# Editing a minibinder against a rattlesnake fused toxin protein

A binder for the fused toxin protein of Sistrurus catenatus edwardsii faces a chemically mixed site, with hydrophobic side chains, charges of both signs and glycine-rich loops close together. Covering nonpolar surface releases water, but burying a polar group is costly unless it finds a new partner.

Target sequence: QDPPRFCSLPAETGECRGRIPRFYYNSASKQCEQFFYSGCGGNANNFETKDQCHYTCVEKPGVCPPRPQQQGQEGKNCENDWKCPGQQKCCRYRGKTECKDAVFEKFASTTRTPTSIGSTPVGSSVPT

Starting minibinder, 86 residues: QSERERAIERLRRLGERAAREAKTPRERRRIEEQTEIILESLEKGYLTKNLFRNIRRLFGPYLSEEERKELEEIIEILKRYGKYLQ

Structure prediction before any mutation:
Amino acid sequence: QDPPRFCSLPAETGECRGRIPRFYYNSASKQCEQFFYSGCGGNANNFETKDQCHYTCVEKPGVCPPRPQQQGQEGKNCENDWKCPGQQKCCRYRGKTECKDAVFEKFASTTRTPTSIGSTPVGSSVPT
Amino acid sequence: QSERERAIERLRRLGERAAREAKTPRERRRIEEQTEIILESLEKGYLTKNLFRNIRRLFGPYLSEEERKELEEIIEILKRYGKYLQ
């Protein structure tokens, strides 16, 4: 299946006078990028944080399990999470990709390069 | 017809009401087009906090207080049906 269709909508500032930092998915770059939202109008491609945008439009939430499972859904070559059924993620293990159930245990995973190149989950954090 | 399908239909009707309250034909068309995208996403099971915030943002300014209460009721039904995305 594909990412939600609203991820392909253009960033829409709206016609109010605010200047609120928001994130949208840029389908050309396949990355979430910042834009300034006016405070009214717009569309669903408008996220309060980069992480919300990322885990809605770029990849499915959760992380790949830390090591290969002895069983499970093996042998499926996948290009990205959206090629995997349901909530499964496309995970890379030793040069091969497989669809695996995601892990949500408070970031305990140390999976090597599970997804896209150059992804950083903390780029927009504010320390306060 | 399931509870989820009925809730989506109720949401469609609220979207139509919101579109009728638009101040310009361009704004009305924008509401109609985004409503269809939202409904399609809900039918496919894309249920996120951000989507519900966008539904409120898109419809809320055009709805009466009573209709906003109905909107919240619909959203609560949809939340129960779908899984919470992390």
């Amino acid at each position: 299946q594909d990412p939600p269709r609203f991820c392909s909508l253009p960033a829409e500032t709206g016609e109010c006078r605010g200047r609120i930092p928001r994130f949208y998915y840029n389908s050309a770059s396949k990355q979430c990028e910042q834009f300034f939202y006016s405070g009214c109008g717009g569309n669903a491609n408008n996220f309060e944080t980069k992480d919300q945008c990322h885990y809605t439009c770029v990849e499915k939430p959760g992380v790949c399990p830390p090591r290969p499972q002895q069983q499970g859904q093996e042998g499926k070559n996948c290009e990205n999470d959206w090629k995997c059924p349901g909530q499964q993620k496309c995970c890379r293990y030793r040069g091969k990709t497989e669809c695996k159930d995601a892990v949500f245990e408070k970031f305990a995973s140390t999976t090597r390069t599970p997804t896209s190149i150059g992804s950083t989950p903390v780029g927009s954090s504010v320390p306060t | 017809q399931s509870e989820r399908e009925r809730a989506i239909e109720r949401l469609r009707r609220l979207g139509e009401r919101a579109a009728r309250e638009a101040k310009t034909p361009r704004e009305r068309r924008r509401i109609e087009e985004q409503t269809e995208i939202i409904l399609e996403s809900l039918e496919k099971g894309y249920l996120t906090k951000n989507l519900f915030r966008n539904i409120r943002r898109l419809f809320g300014p055009y709805l009466s207080e009573e209709e906003r209460k109905e909107l919240e009721e619909i959203i609560e039904i949809l939340k129960r049906y779908g899984k919470y995305l992390q």

All structures and outcomes here are computed, and none has been tested at the bench. Each design edits the baseline, the best binder so far. The first baseline is the starting minibinder, which cannot be placed reliably on the target.

## 1. p.Gln34Arg

With p.Gln34Arg in helix 2, binding is predicted to suffer. A neutral amide becomes a longer, positive side chain, but neither version has a dependable placement, so contacts cannot explain the loss. The baseline stays.

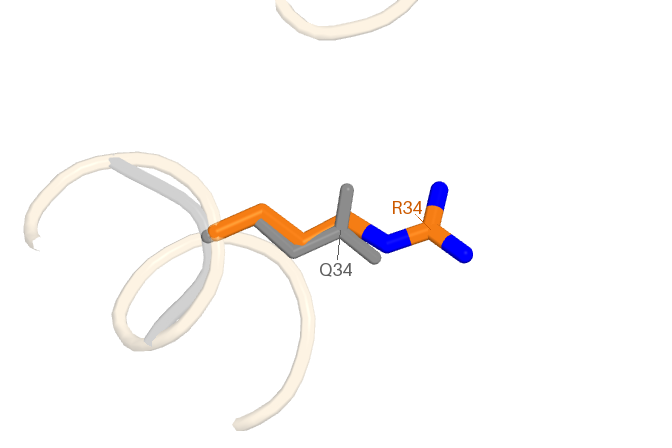
The p.Gln34Arg site, old binder overlaid on the new pose, shows the old side chain gray and the new orange, with no target residue (blue elsewhere) near enough to draw. Dashes in these pictures mark polar contacts in a single prediction; a bond that most other predictions lack is treated as absent in the text.

## 2. p.Lys49Pro

Per the predictions, p.Lys49Pro appears to boost binding, and this design becomes the baseline. The binder now has a defined placement, although its Pro49 makes no consistent target contact. Proline restricts the backbone and often suits a helix's first turn, so it may help by organizing the start of helix 3.

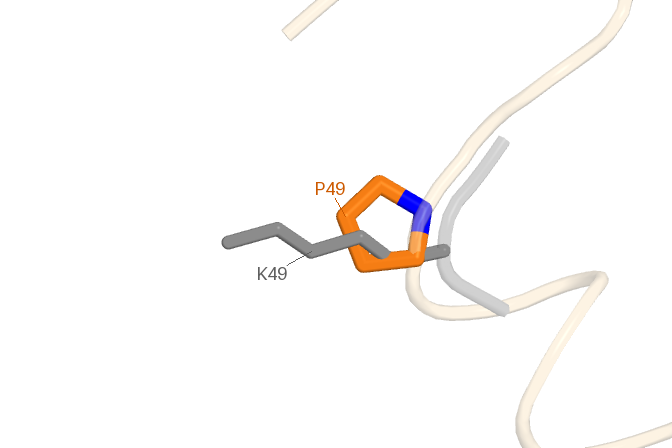
The p.Lys49Pro site, with no target residue in drawing range.

## 3. p.Arg57Leu

With p.Arg57Leu installed in helix 3, the binder is expected to prove inferior, so arginine stays. Despite lying near the target's like-charged Arg22, binder Arg57 rests against target Tyr37 and Asn46 and hydrogen-bonds to Tyr37 and the backbone of Gly41 and Asn43. Leucine's side chain cannot form those bonds, which may be why the placement becomes uncertain.

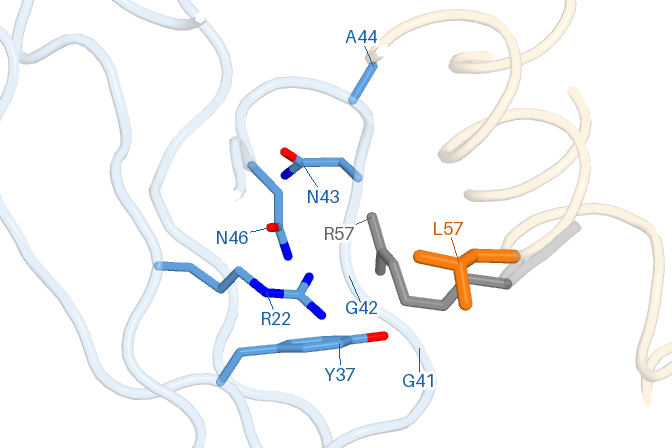
Edit p.Arg57Leu with target Arg22, Tyr37, Gly41, Asn43 and Asn46.

## 4. p.Arg30Leu and p.Arg57Phe

Next to the baseline, the design with p.Arg30Leu and p.Arg57Phe is predicted to bind far worse, and both edits are dropped. Binder Arg30, in helix 2, only grazes target Glu12, while binder Arg57 supplies the hydrogen bonds just described. With both made hydrophobic, no reliable complex emerges, and the blame cannot be apportioned.

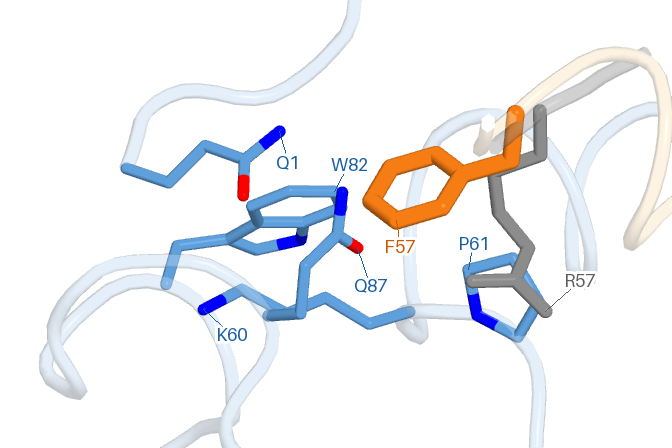
Edit p.Arg57Phe, old binder overlaid on the new pose, with target Gln1, Lys60, Pro61, Trp82 and Gln87.

## 5. p.Gln34Ser and p.Arg53Gln

For the design with p.Gln34Ser and p.Arg53Gln, predicted affinity stays about level, leaving the baseline unchanged. Binder Gln34 lies against target Asn43 and hydrogen-bonds to the Ala44 backbone, whereas serine merely brushes Gly42 and Asn43. In helix 3, binder Arg53 forms a salt bridge with target Glu48 and a hydrogen bond with Gln52, which glutamine only skims. New contacts, including a salt bridge from binder Arg26 to target Glu15, may compensate.

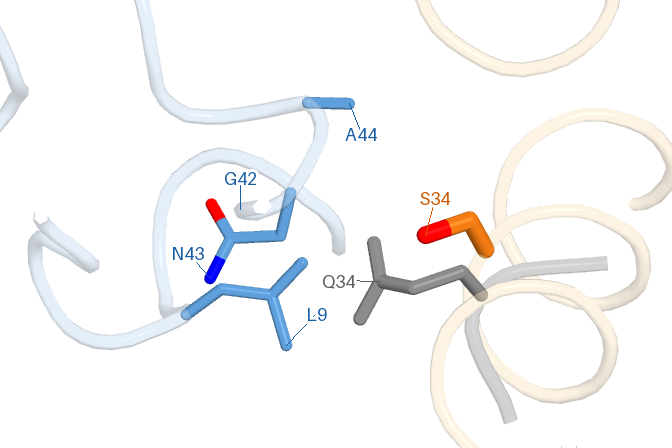
Edit p.Gln34Ser with target Leu9, Gly42, Asn43 and Ala44.

## 6. p.Ile37Tyr

The binder bearing p.Ile37Tyr is predicted to engage the target far less tightly than the baseline does, and is set aside. Binder Ile37, in helix 2, nestles against target Arg5, Phe6 and Leu9. Tyrosine leaves the binder without a clear placement, plausibly because its large, rigid ring fits this patch poorly.

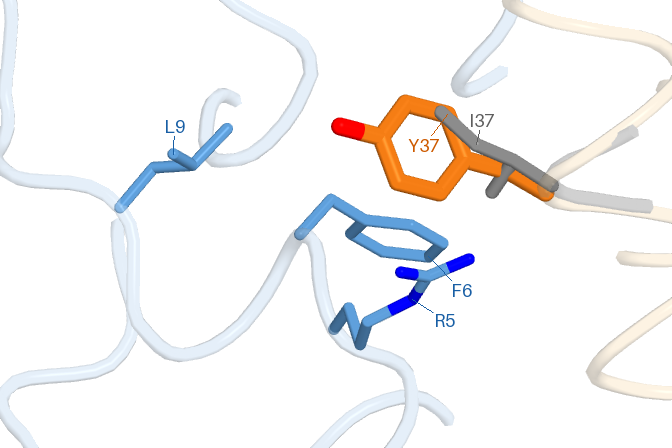
Edit p.Ile37Tyr, old binder overlaid on the new pose, with target Arg5, Phe6 and Leu9.

## 7. p.Asn50Ser and p.Arg57His

If p.Asn50Ser and p.Arg57His are made together, binding is expected to weaken, so neither is kept. Both shorten side chains in helix 3, where binder Asn50 leans on target Phe47 and binder Arg57 reaches target Tyr37 and the Gly41 loop. The edited binder has no trustworthy placement, and lost reach at either position could be responsible.

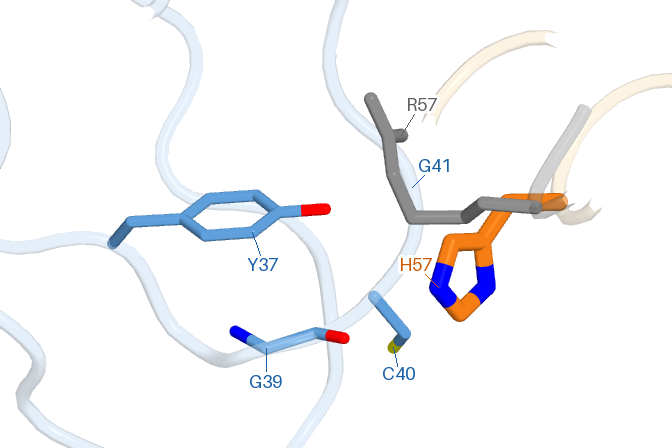
Edit p.Arg57His, old binder overlaid on the new pose, with target Tyr37, Gly39, Cys40 and Gly41.

## 8. p.Asn54Tyr

As modelled, p.Asn54Tyr in helix 3 appears roughly neutral, and the baseline holds. Binder Asn54 hydrogen-bonds to the backbone of target Ala44 and Asn46, whereas tyrosine lies against Asn43 and Ala44. The binder shifts: among other changes, its Thr48 settles against target Thr56 while its Ile37 leaves target Leu9. Gains and losses seem to cancel.

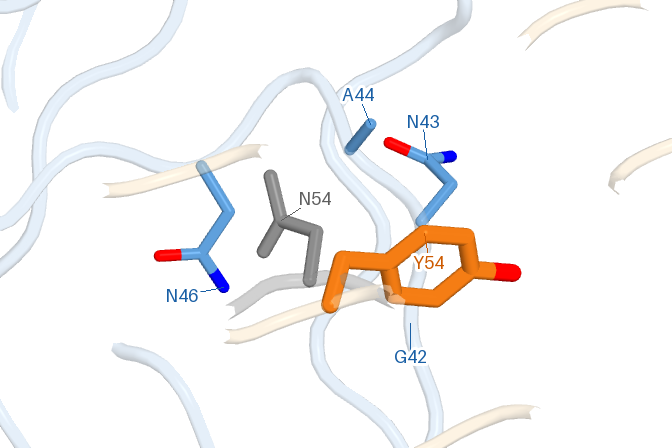
Edit p.Asn54Tyr with target Gly42, Asn43, Ala44 and Asn46.

## 9. p.Asn54His

With p.Asn54His installed, the binder is predicted to be superior, and it becomes the baseline. Like tyrosine, histidine trades asparagine's hydrogen bonds for packing against target Asn43 and Ala44. Here, however, binder Asn50 picks up a hydrogen bond to the target's Ala44 backbone. The smaller ring may cover the loop while letting a neighbour satisfy its polar backbone.

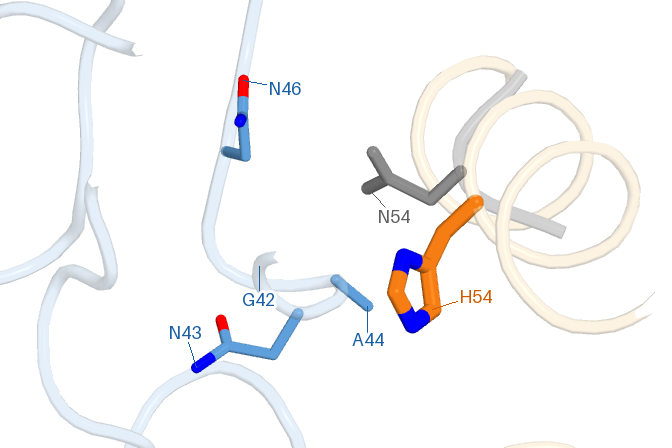
Edit p.Asn54His with target Gly42, Asn43, Ala44 and Asn46.

## 10. p.Asn50Leu

Compared with the baseline, the p.Asn50Leu design is predicted to bind far worse and is discarded. Binder Asn50 now touches target Phe6 and Phe47 as well as bonding to the Ala44 backbone. Leucine might seem suited to those aromatic neighbours, yet the complex becomes ill-defined. The amide's hydrogen bond probably matters more than added hydrophobic surface.

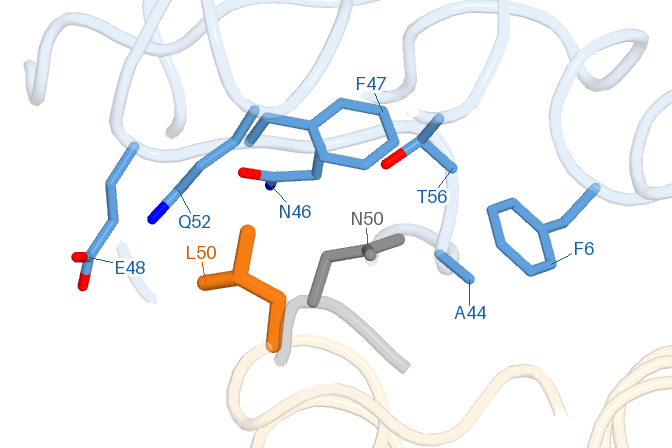
Edit p.Asn50Leu with target residues including Phe6, Ala44 and Phe47.

## 11. p.Arg57Ile and p.Tyr84Thr

For the design with p.Arg57Ile and p.Tyr84Thr, computed affinity rises, and both edits enter the baseline. Beforehand, binder Arg57 hydrogen-bonds to target Tyr37 and the Gly39 backbone, still close to the positive Arg22. Isoleucine removes that repulsion and sits against target Gly41. In helix 4, binder Tyr84 only grazes target Gln87 and threonine makes no lasting contact. This design alone cannot separate the two edits.

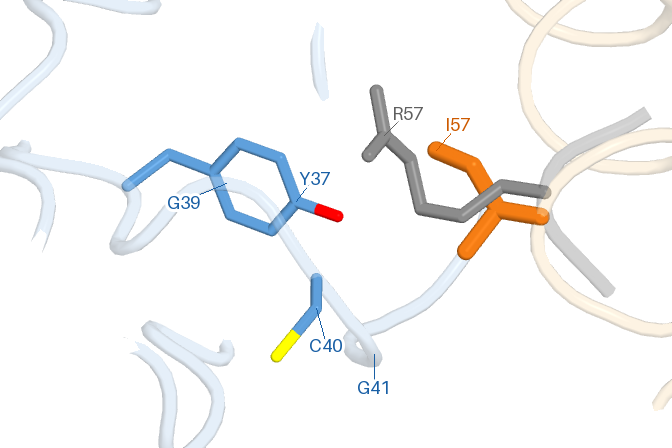
Edit p.Arg57Ile with target Tyr37, Gly39, Cys40 and Gly41.

## 12. p.Thr84Tyr

The binder bearing p.Thr84Tyr is expected to engage the target about as tightly as the baseline does, so threonine stays. Neither side chain contacts the target consistently. This reversal points to binder Ile57 as the source of the preceding gain.

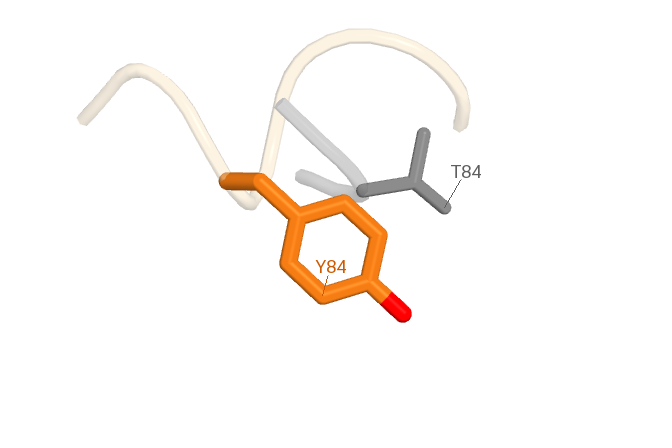
The p.Thr84Tyr site, with no target residue near enough to draw.

## 13. p.Ile57Arg

Making p.Ile57Arg is predicted to compromise binding, so isoleucine remains. Arginine exchanges isoleucine's contact with target Gly41 for packing against Tyr37 and a hydrogen bond to the Gly39 backbone, and returns a positive charge near Arg22. Repulsion may outweigh those contacts.

Leucine's loss in design 3 comes before binder His54 is present, when arginine bonds to the target's Gly41 and Asn43 backbone. Both that context and isoleucine's different branching could account for the contrast.

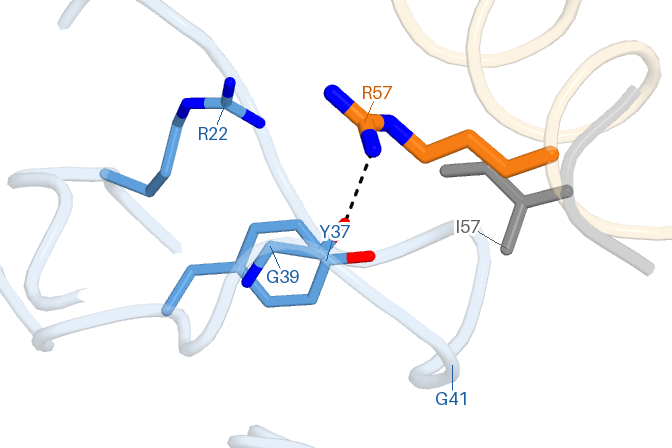
Edit p.Ile57Arg with target Arg22, Tyr37, Gly39 and Gly41.

## 14. p.Thr48Asn

In the predictions, p.Thr48Asn appears to impair binding, and it is not retained. Binder Thr48, in the loop before helix 3, lightly touches target Phe6 and Thr56. Asparagine presses against target Thr56 and hydrogen-bonds to it, and the binder's loop gains bonds to target Thr120 and Gly123. However, binder Gln34 loses its bond to the target's Gly42 backbone. The contacts do not clearly explain the net loss.

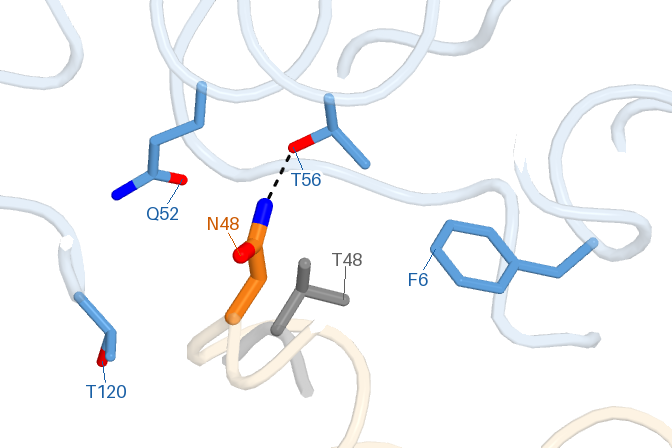
Edit p.Thr48Asn with target Phe6, Gln52, Thr56 and Thr120.

## 15. p.Ser41Tyr and p.Tyr46His

With p.Ser41Tyr and p.Tyr46His installed, the binder is expected to prove far inferior, and the baseline stands. Binder Ser41, in helix 2, abuts target Phe6. In the following loop, binder Tyr46 covers target Pro3 and Pro4 and hydrogen-bonds to Gln1 and the Asp2 backbone. The edited binder cannot be placed with confidence, perhaps through crowding at position 41, lost contacts at position 46, or both.

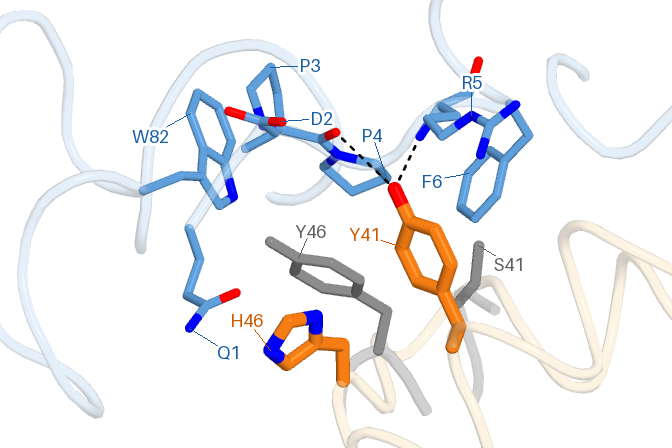
Edits p.Ser41Tyr and p.Tyr46His with target Gln1 through Phe6 and Trp82.

## 16. p.Arg53Leu and p.Leu85Gln

Beside the baseline, the design with p.Arg53Leu and p.Leu85Gln is modelled as binding far worse, and is dropped. Although near target Arg22, binder Arg53 forms a salt bridge with target Glu48 and a hydrogen bond to the Asn46 backbone. Leucine offers only glancing contact, and the binder shifts, its Arg30 and Gln34 losing their bonds to target Gly42. Binder position 85, in helix 4, just skims target Gln87 either way, so position 53 is the likelier cause, though it is not isolated.

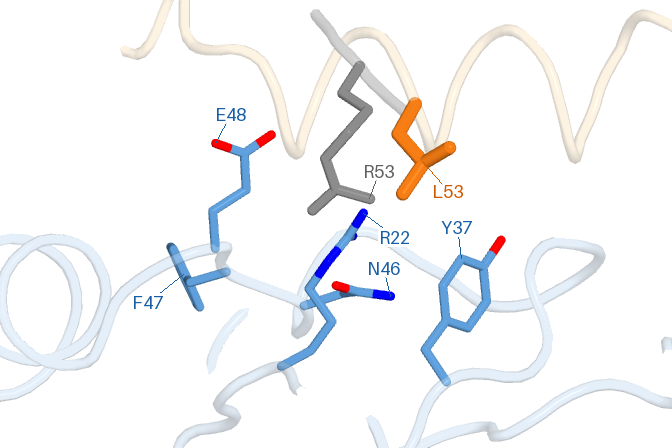
Edit p.Arg53Leu with target Arg22, Tyr37, Asn46, Phe47 and Glu48.

## 17. p.Tyr46Leu

For the p.Tyr46Leu design, predicted affinity falls, so tyrosine stays. Leucine keeps contact with target Pro4 but loses Pro3 and the hydrogen bonds to Gln1 and Asp2. The binder moves, gaining a salt bridge from its Glu36 to target Arg5 while giving up its bonds to target Gly42. Tyrosine's combination of ring and hydroxyl seems to anchor the target's N-terminus better than hydrophobicity alone.

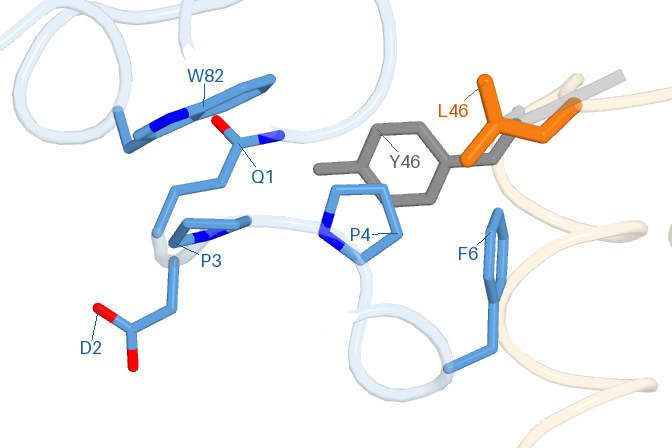
Edit p.Tyr46Leu with target Gln1 through Pro4, Phe6 and Trp82.

## 18. p.Ile37Phe and p.Lys44Arg

The binder bearing p.Ile37Phe and p.Lys44Arg, both in helix 2, is predicted to engage the target far less tightly, and neither edit is kept. Phenylalanine retains isoleucine's contacts with target Arg5 and Leu9 but loses Phe6. Binder Lys44 has no regular partner, whereas arginine reaches target Gln1 and the Asp2 backbone. Elsewhere, the bonds to target Gly42 disappear. The loss echoes design 6, suggesting that aromatic rings fit position 37 poorly, though the second edit may contribute.

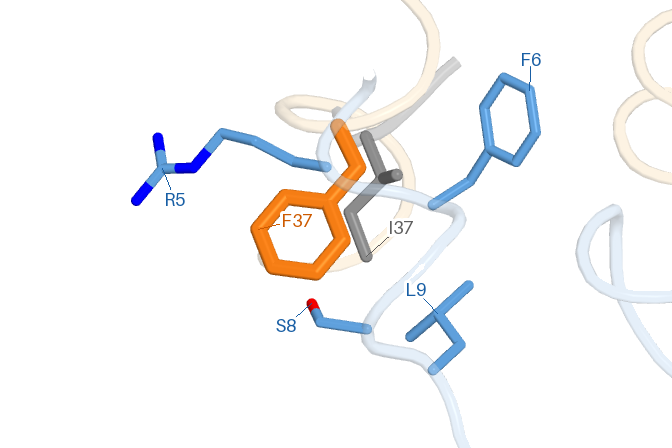
Edit p.Ile37Phe with target Arg5, Phe6, Ser8 and Leu9.

## The resulting binder

The overall best is design 11, carrying p.Lys49Pro, p.Asn54His, p.Arg57Ile and p.Tyr84Thr. It is predicted to bind far better than the starting minibinder, with moderate confidence in the interface.

Final sequence: QSERERAIERLRRLGERAAREAKTPRERRRIEEQTEIILESLEKGYLTPNLFRHIRILFGPYLSEEERKELEEIIEILKRYGKTLQ

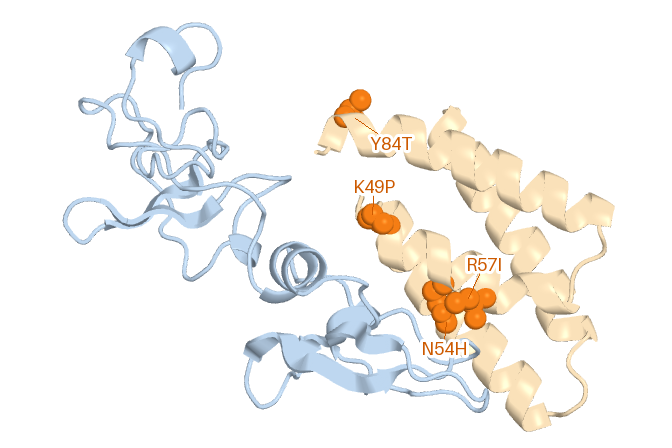
The whole final complex, target pale blue and binder pale orange, with side chains that differ from the start as orange spheres.

## What this target wants from a binder

Along the target's N-terminal stretch, the predictions favor close, compact packing. Binder Ile37, Ser41, Asn50 and Leu51 gather around target Phe6, and binder Glu40 pairs with target Arg5. Position 37 appears to want a branched aliphatic side chain, and position 46 a tyrosine that both covers prolines and forms hydrogen bonds.

At the target's glycine-rich loop, they favor polar side chains that satisfy the backbone: binder Arg30 and Gln34 for target Gly42, binder Asn50 for target Ala44, and binder Arg53 for target Asn46, with a salt bridge to Glu48. Histidine at binder position 54 and, alongside it, isoleucine at 57 add moderately sized packing surfaces. Binder Pro49 seems to help indirectly, while position 84 accepts threonine or tyrosine.

The predictions argue against aromatic rings at binder position 37, asparagine at 48, and leucine in place of the hydrogen-bonding residues at 46, 50 and probably 53. Once binder His54 is present, they also disfavor arginine at 57, close to the target's positive Arg22.